# Side-chain replacements in a minibinder for Salmonella LcrH/SycD

The target is the type III secretion low calcium response chaperone LcrH/SycD from Salmonella enterica.

Target sequence: MKKDPTLQQAHDTMRFFRRGGSLRMLLDDDVTQPLNTLYRYAMQLMEVKEFAGAARLFQLLTIYDAWSFDYWFRLGECCQAQKHWGEAIYAYGRAAQIKIDAPQAPWAAAECYLACG

Starting binder: NKKKKKDDDDDDDDDDDDDEEEFEELLAAVQKLMEEVAEAKELAEELRKEAKKGGGEDSKEVEQALKELLKNAKDTADILKYIYNFILKLKKKQ

Modelled complex:
């Protein structure tokens, strides 16, 4: 049985999550393989143009790892393919904040913004 | 400016107001995380049920992955509930 967390451990954990930490960093070694399995399946759904199903999987993945460029970018692609422009712009915006120097996400967000106009 | 009420050696009740606000912020942060975990649980369960209806080998692998994530989310929810109650106890003791 594990000992109860101290006040210091609880405080540090909460500050980490409040500052944008993700559930994956709490659960990292236990969930890596199932997250990878779902990512591969979601990519397969995209290949056969099942964008709605893939988007729901990527949405779940972004909750578990909110700092994954790939999860957010793929979610954006799925939303864009469905012409869900607002959701795509939001997802691409999250991806762009993770990789500030990579132009793919802001470029895709701009395309969506122009398309919805 | 921490000069307020330092001459009270045994009783610090008036000085607890700043600590109370910090505890409230921590409790709110834990509640936000508990809501995110609940969202993950609901979505994972919905996707798991859909994968189970599929019946193929890809569906079985996906269903198993979703079961693992669902178990993780349930365990995380328990940890967060424990932390929430722990912070409540500390807030009340001050």
């Amino acid at each position: 049985m594990k000992k109860d967390p101290t006040l210091q451990q609880a405080h540090d954990t909460m500050r980490f999550f409040r500052r944008g930490g993700s559930l994956r960093m709490l659960l990292d070694d236990d969930v890596t393989q199932p997250l990878n399995t779902l990512y591969r399946y979601a990519m397969q759904l995209m290949e056969v143009k099942e964008f709605a199903g893939a988007a729901r999987l990527f949405q779940l993945l972004t909750i578990y790892d909110a700092w994954s460029f790939d999860y957010w970018f793929r979610l954006g692609e799925c939303c864009q393919a469905q012409k869900h422009w607002g959701e795509a712009i939001y997802a691409y915006g999250r991806a762009a904040q993770i990789k500030i120097d990579a132009p793919q996400a802001p470029w895709a967000a701009a395309e969506c913004y122009l398309a919805c106009g | 400016n921490k000069k307020k009420k330092k001459d009270d050696d045994d009783d610090d009740d008036d000085d607890d107001d700043d600590d109370e606000e910090e505890f409230e912020e921590l409790l709110a942060a834990v509640q936000k995380l508990m809501e995110e975990v609940a969202e993950a649980k609901e979505l994972a369960e919905e996707l798991r049920k859909e994968a189970k209806k599929g019946g193929g080998e890809d569906s079985k692998e996906v269903e198993q992955a979703l079961k693992e994530l669902l178990k993780n989310a349930k365990d995380t929810a328990d940890i967060l509930k424990y932390i929430y109650n722990f912070i409540l106890k500390l807030k009340k003791k001050q």

All structures and effects described here are computed, and none has been confirmed by experiment.

## The first helix near target R56

Step 1 is L47→F, at a leucine in the binder's first helix that rests against target R56 and L57. Computed binding goes down sharply, and the starting design remains the running best. The variant has no reliable placement on the target, so its contacts cannot be read. A rigid ring may be too bulky for this site.

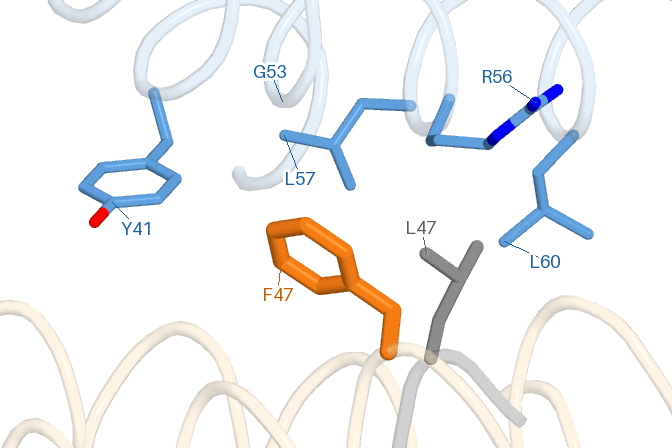
L47→F beside target Y41, R56, L57 and L60, with the old side chain gray, the new one orange and target residues blue. The close-ups each come from a single predicted structure, whose polar contacts are dashed; only those that persist from model to model count as bonds in the text.

Step 2, L47→Y + A65→S, changes the same leucine and a second-helix alanine lying against target P34, T37 and L38. The pair is computed to be strongly unfavorable and is dropped. Again the pose is uncertain. Another ring at 47 could be enough to explain this, leaving the serine's effect unknown.

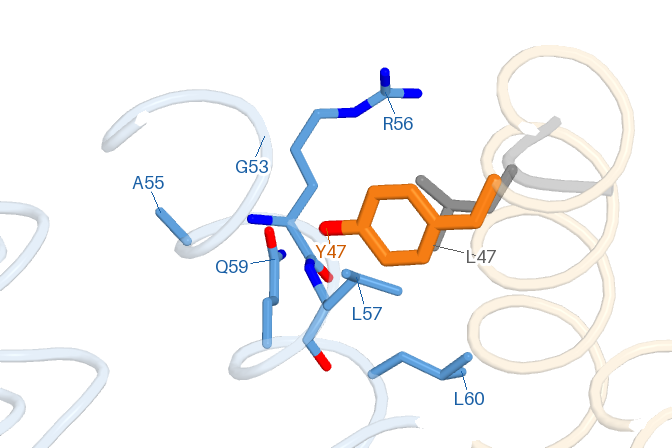
L47→Y, laid onto the earlier design's pose, near target R56, L57, Q59 and L60.

In step 3, E46→Y replaces a glutamate that forms a salt bridge with target R56. The variant is predicted to bind worse and is set aside. Tyrosine lies against the arginine, but the salt bridge from binder E50 disappears too. Neutral packing seems a poor substitute for charge pairing here.

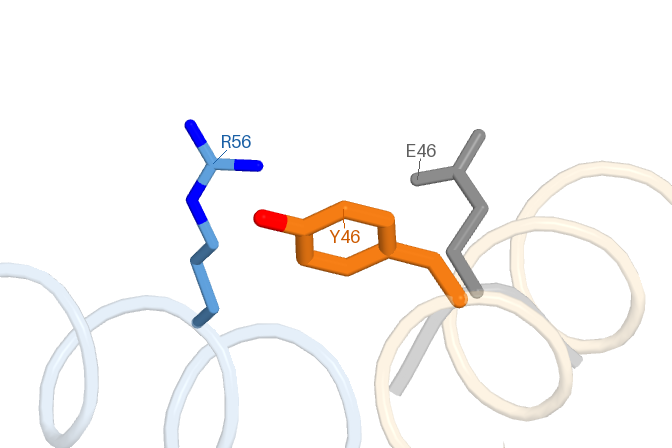
E46→Y next to target R56.

## Around target M14 and V31

Step 4, L26→T, shortens a first-helix side chain that touches target M14. Computed binding goes up, making this the running best. Threonine keeps that contact, while binder F23 joins it on M14 and binder A40 reaches target Y64. The smaller residue may let the helix settle closer.

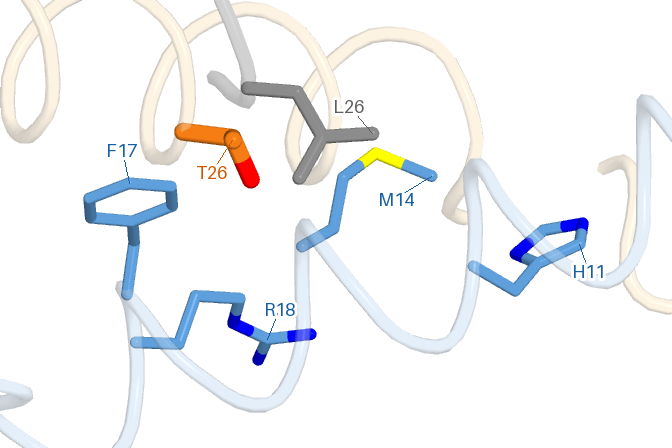
L26→T among target H11, M14, F17 and R18.

Step 5 is T26→L + N72→H. The threonine touches target M14, and the second-helix asparagine touches target V31. Together they are computed to be unfavorable, and neither is kept. Leucine adds target T13 and histidine adds target L27, but binder F23 shifts from target M14 to L7, and binder E22 loses its salt bridge to target R18. Undoing step 4 could account for the decline, so histidine cannot be judged separately.

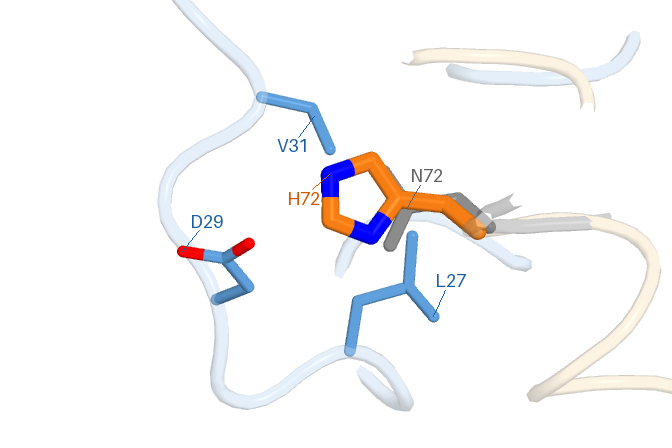
N72→H near target L27, D29 and V31.

Step 6, N72→F + I83→R, changes that asparagine on target V31 and an isoleucine on target F17. This design is predicted to bind better and becomes the running best. Phenylalanine covers target L27, D30 and V31, while arginine only grazes target T13. Binder I87 and L90 reach target A10 and T6, although binder T76 leaves target L27. The ring plausibly suits this largely nonpolar patch, but neither replacement is tested alone.

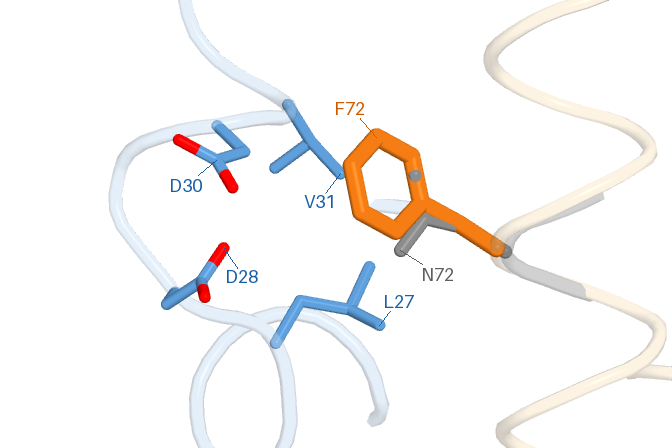
N72→F beside target L27, D28, D30 and V31.

## The target's first helix and the periphery

Step 7 makes F86→L in the binder's second helix, where the ring sits on target T6, Q9 and A10. The replacement is computed to be favorable and is carried forward. Leucine touches the same residues, and hydrogen bonds appear from binder Y82 to target Q9 and from binder R83 to its backbone. Binder E25 loses a salt bridge to target R18, and binder L90 leaves target T6. Less bulk may let the polar neighbors approach.

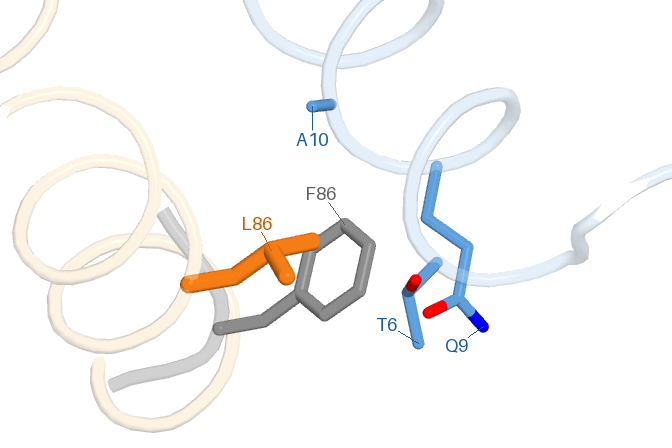
L86 replacing F86 against target T6, Q9 and A10.

Step 8, G54→R, puts a long side chain where the binder has no steady target contact. Computed binding is about the same, so glycine stays. Arginine hydrogen-bonds to target Y41 and touches target L45, but these contacts bring no evident gain.

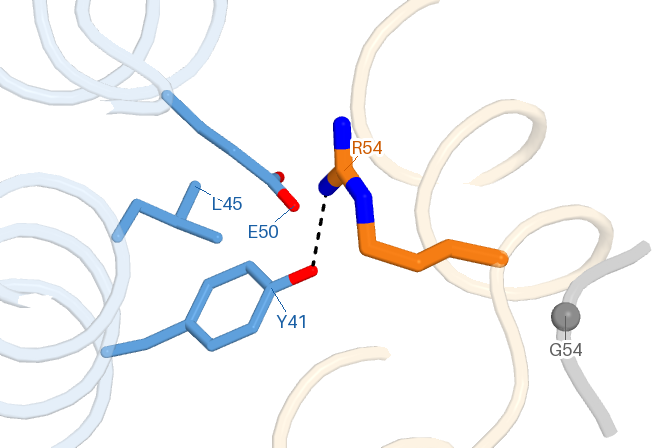
G54→R near target Y41, L45 and E50.

Step 9 combines A29→F + R83→H. The alanine touches target F17, and the arginine hydrogen-bonds to target T13 and the backbone of Q9. Computed binding goes down, and the running best is unchanged. Phenylalanine spans target F17 and G21, while histidine keeps the T13 bond and touches F17 but loses Q9. Binder F72, L86 and I87 also lose contacts. Histidine's shorter reach may matter, though either replacement could be responsible.

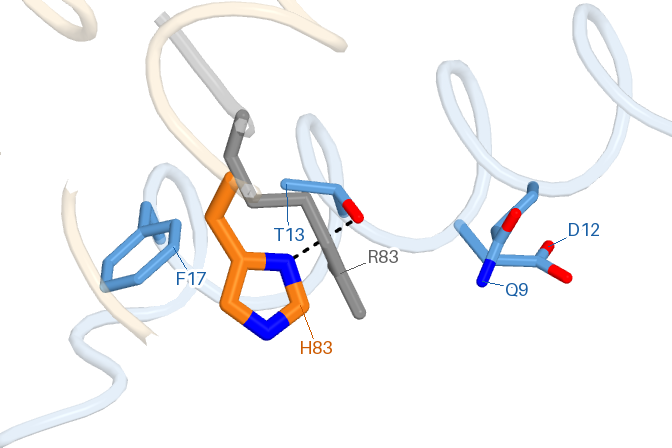
R83→H beside target Q9, D12, T13 and F17.

Step 10, E45→K, reverses a charge at a first-helix position with no lasting target contact. The prediction is essentially unchanged, and glutamate is retained. Lysine also finds no partner, which probably explains the indifference.

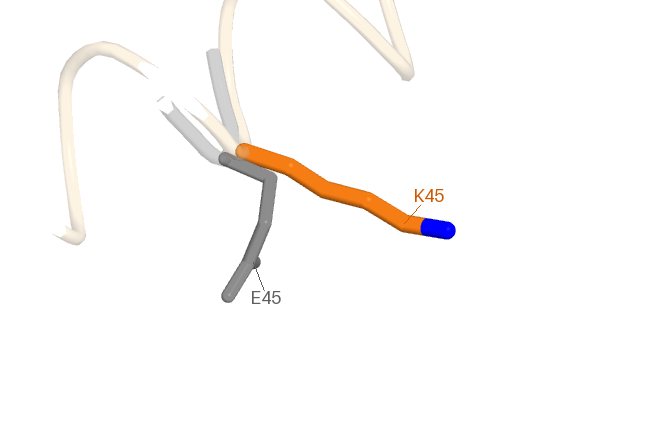
E45→K, with no target residue close enough to be drawn.

## From target M14 to Q59

Step 11 is T26→F + E39→D. The threonine touches target M14, while the glutamate hydrogen-bonds to target Q59 and lies against I63. The variant is predicted to bind far worse and is discarded. Phenylalanine touches M14, but binder F23 no longer does, and the shorter aspartate makes no steady contact. Binder R83 and I87 also lose their hold on the target's Q9 backbone and A10. Crowding at 26 and lost reach at 39 may both contribute.

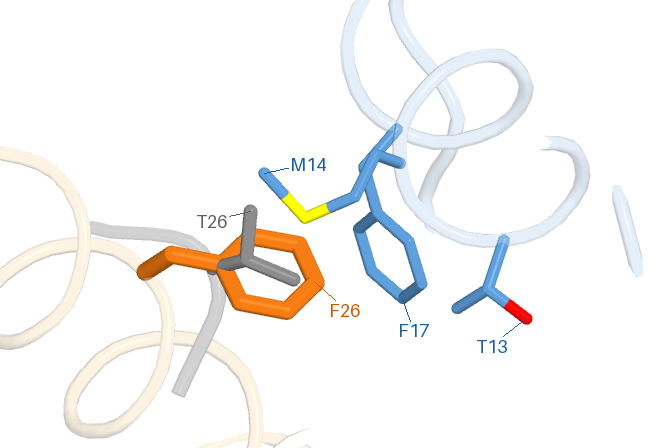
T26→F near target T13, M14 and F17.

Step 12, A29→Y + T76→A, changes the alanine on target F17 and a threonine that only brushes target L23 and L26. Computed binding goes up, and both replacements enter the running best. Tyrosine rests on target F17 and G20 and hydrogen-bonds to the backbone of G20 and G21, while alanine meets target L23. Binder E22, E36 and I79 gain contacts, and R83, L86 and I87 lose some. The hydroxyl offers bonds that phenylalanine could not in step 9, but the accompanying replacements differ, so its role remains an inference.

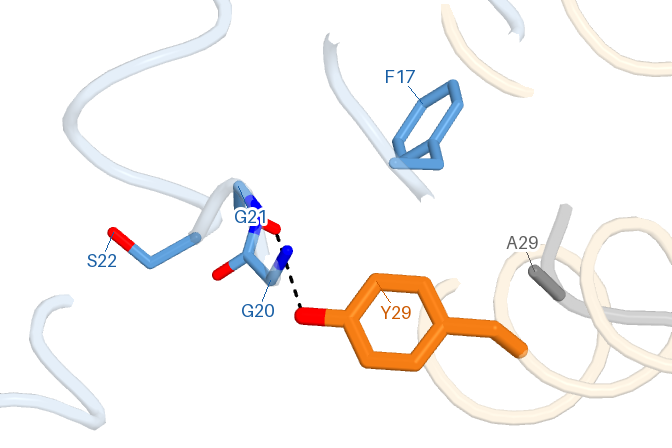
A29→Y beside target F17, G20, G21 and S22.

## Around target R56, Q9 and L60

In step 13, E50→G removes a glutamate paired with target R56. Computed binding holds roughly level, and the replacement is not adopted. The salt bridge goes, as does the contact of binder A76 with target L23. Binder E46 may supply enough charge pairing by itself.

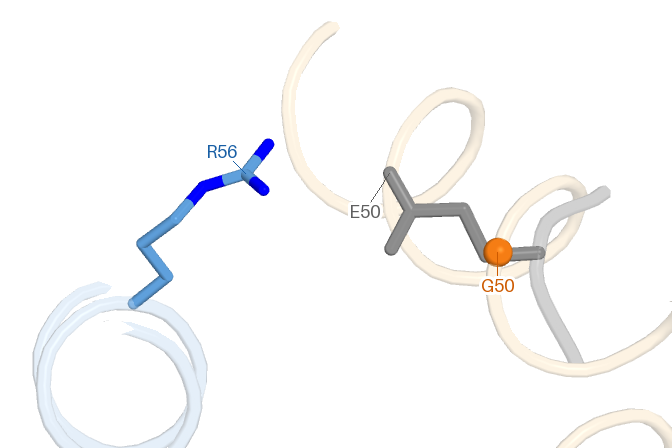
E50→G next to target R56.

Step 14, L86→I, swaps a leucine on target Q9 and A10 for its isomer. The variant is predicted to bind about as well, and leucine stays. Isoleucine touches the same residues, suggesting that size matters more here than branching.

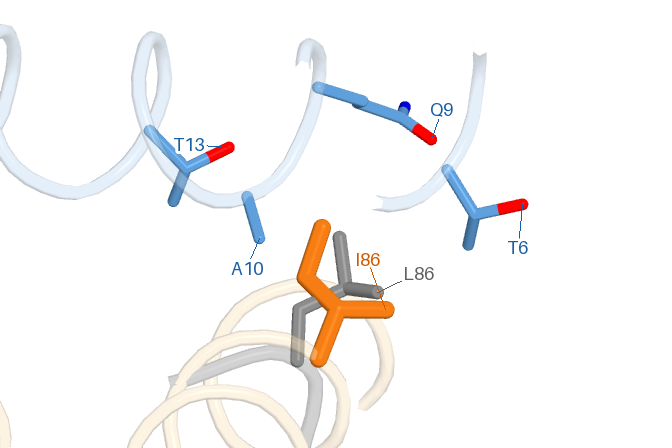
L86→I near target T6, Q9, A10 and T13.

Step 15 makes L43→I at a first-helix leucine touching target R56, Q59 and L60. The effect is computed to be neutral, leaving the running best as it is. Isoleucine keeps Q59 and L60 but loses R56, while binder L69 gains target L60. These small shifts may offset each other.

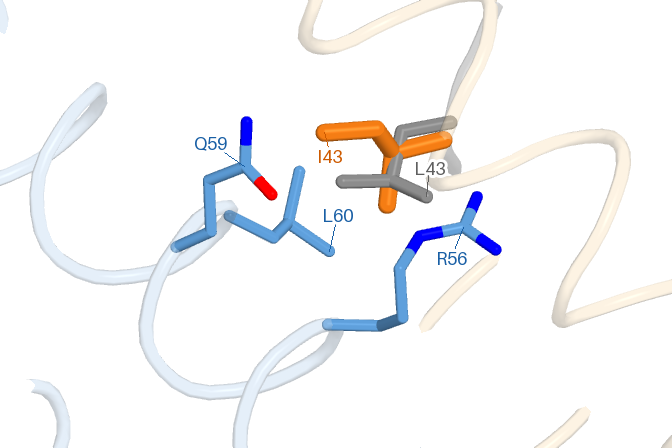
L43→I against target R56, Q59 and L60.

## Around target Y64 and I63

Step 16 is F23→L + L69→E. The phenylalanine touches target M14. The leucine nests among target V31, P34, L35, L38 and Y64, with a backbone hydrogen bond to Y64. The pair is computed to be unfavorable and is not kept. L23 in the binder still meets target M14, while glutamate keeps the bond and gains target L60 but loses V31 and P34. Binder Y29 also loses its bond to target G20. Burying a charge in a hydrophobic pocket is the likely cost, though it is not isolated.

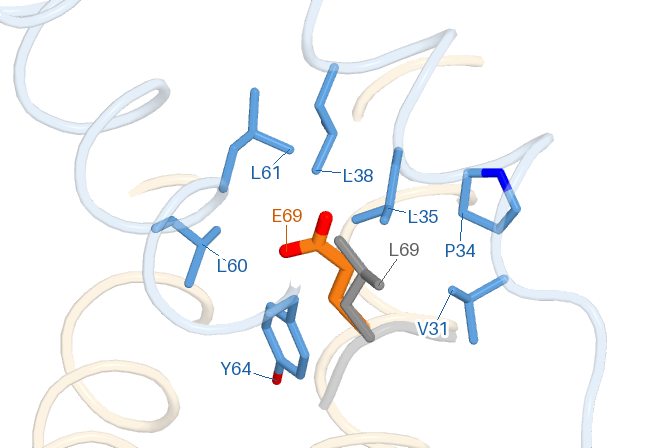
L69→E among target V31, P34, L35, L38, L60 and Y64.

Step 17, E36→P, replaces a first-helix glutamate lying against target I63. Computed binding goes down, so glutamate stays. Proline scarcely reaches I63, although binder A40 gains target Y64. Lacking a backbone amide hydrogen, proline may also distort the helix.

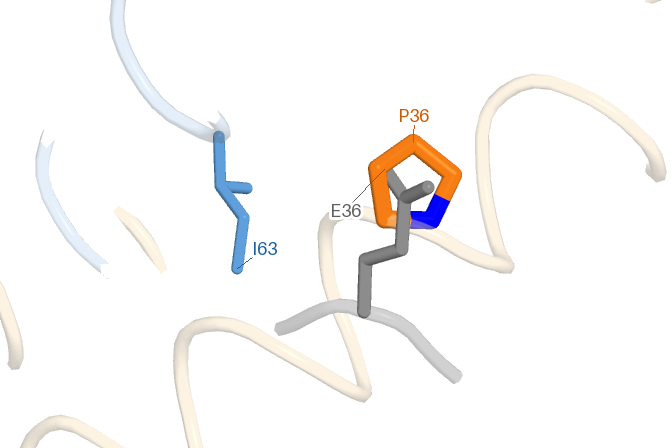
E36→P next to target I63.

## What the target favors

The best design overall comes from step 12 and carries L26→T + A29→Y + N72→F + T76→A + I83→R + F86→L. It is predicted to bind far better than the start, with a confidently modelled interface.

Final binder: NKKKKKDDDDDDDDDDDDDEEEFEETLAYVQKLMEEVAEAKELAEELRKEAKKGGGEDSKEVEQALKELLKFAKDAADILKYRYNLILKLKKKQ

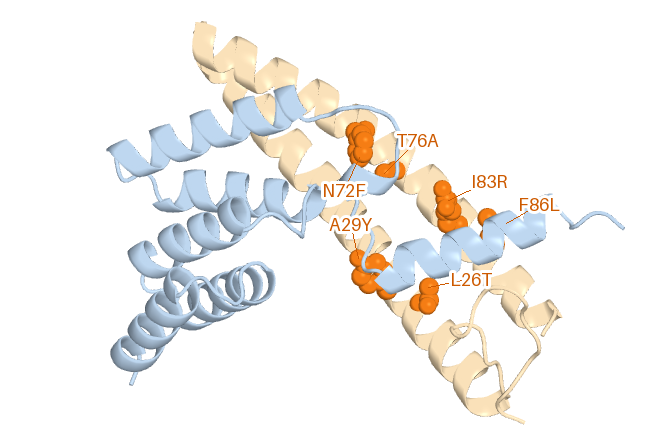
The final complex, with the target pale blue, the binder pale orange and side chains that differ from the start as orange spheres.

The predictions favor a nonpolar center, with binder L43 and L47 along target R56 to L60, and binder A65 and L69 against target P34 to L38. They favor glutamate at binder 46 for target R56, and probably at 39 for target Q59, while binder E50 is dispensable.

Elsewhere they favor modest size: threonine at binder 26 beside target M14, and leucine or isoleucine at 86 over target Q9 and A10. Binder F72 on the target's L23 to V31 stretch, Y29 at its glycine loop, A76 on its L23 and R83 at its T13 are supported only as parts of pairs.

The predictions argue against rings at binder 47 and proline at 36 and, less directly, against a ring at 26 or a buried charge at 69. Arginine at 54 and lysine at 45 bring no computed benefit.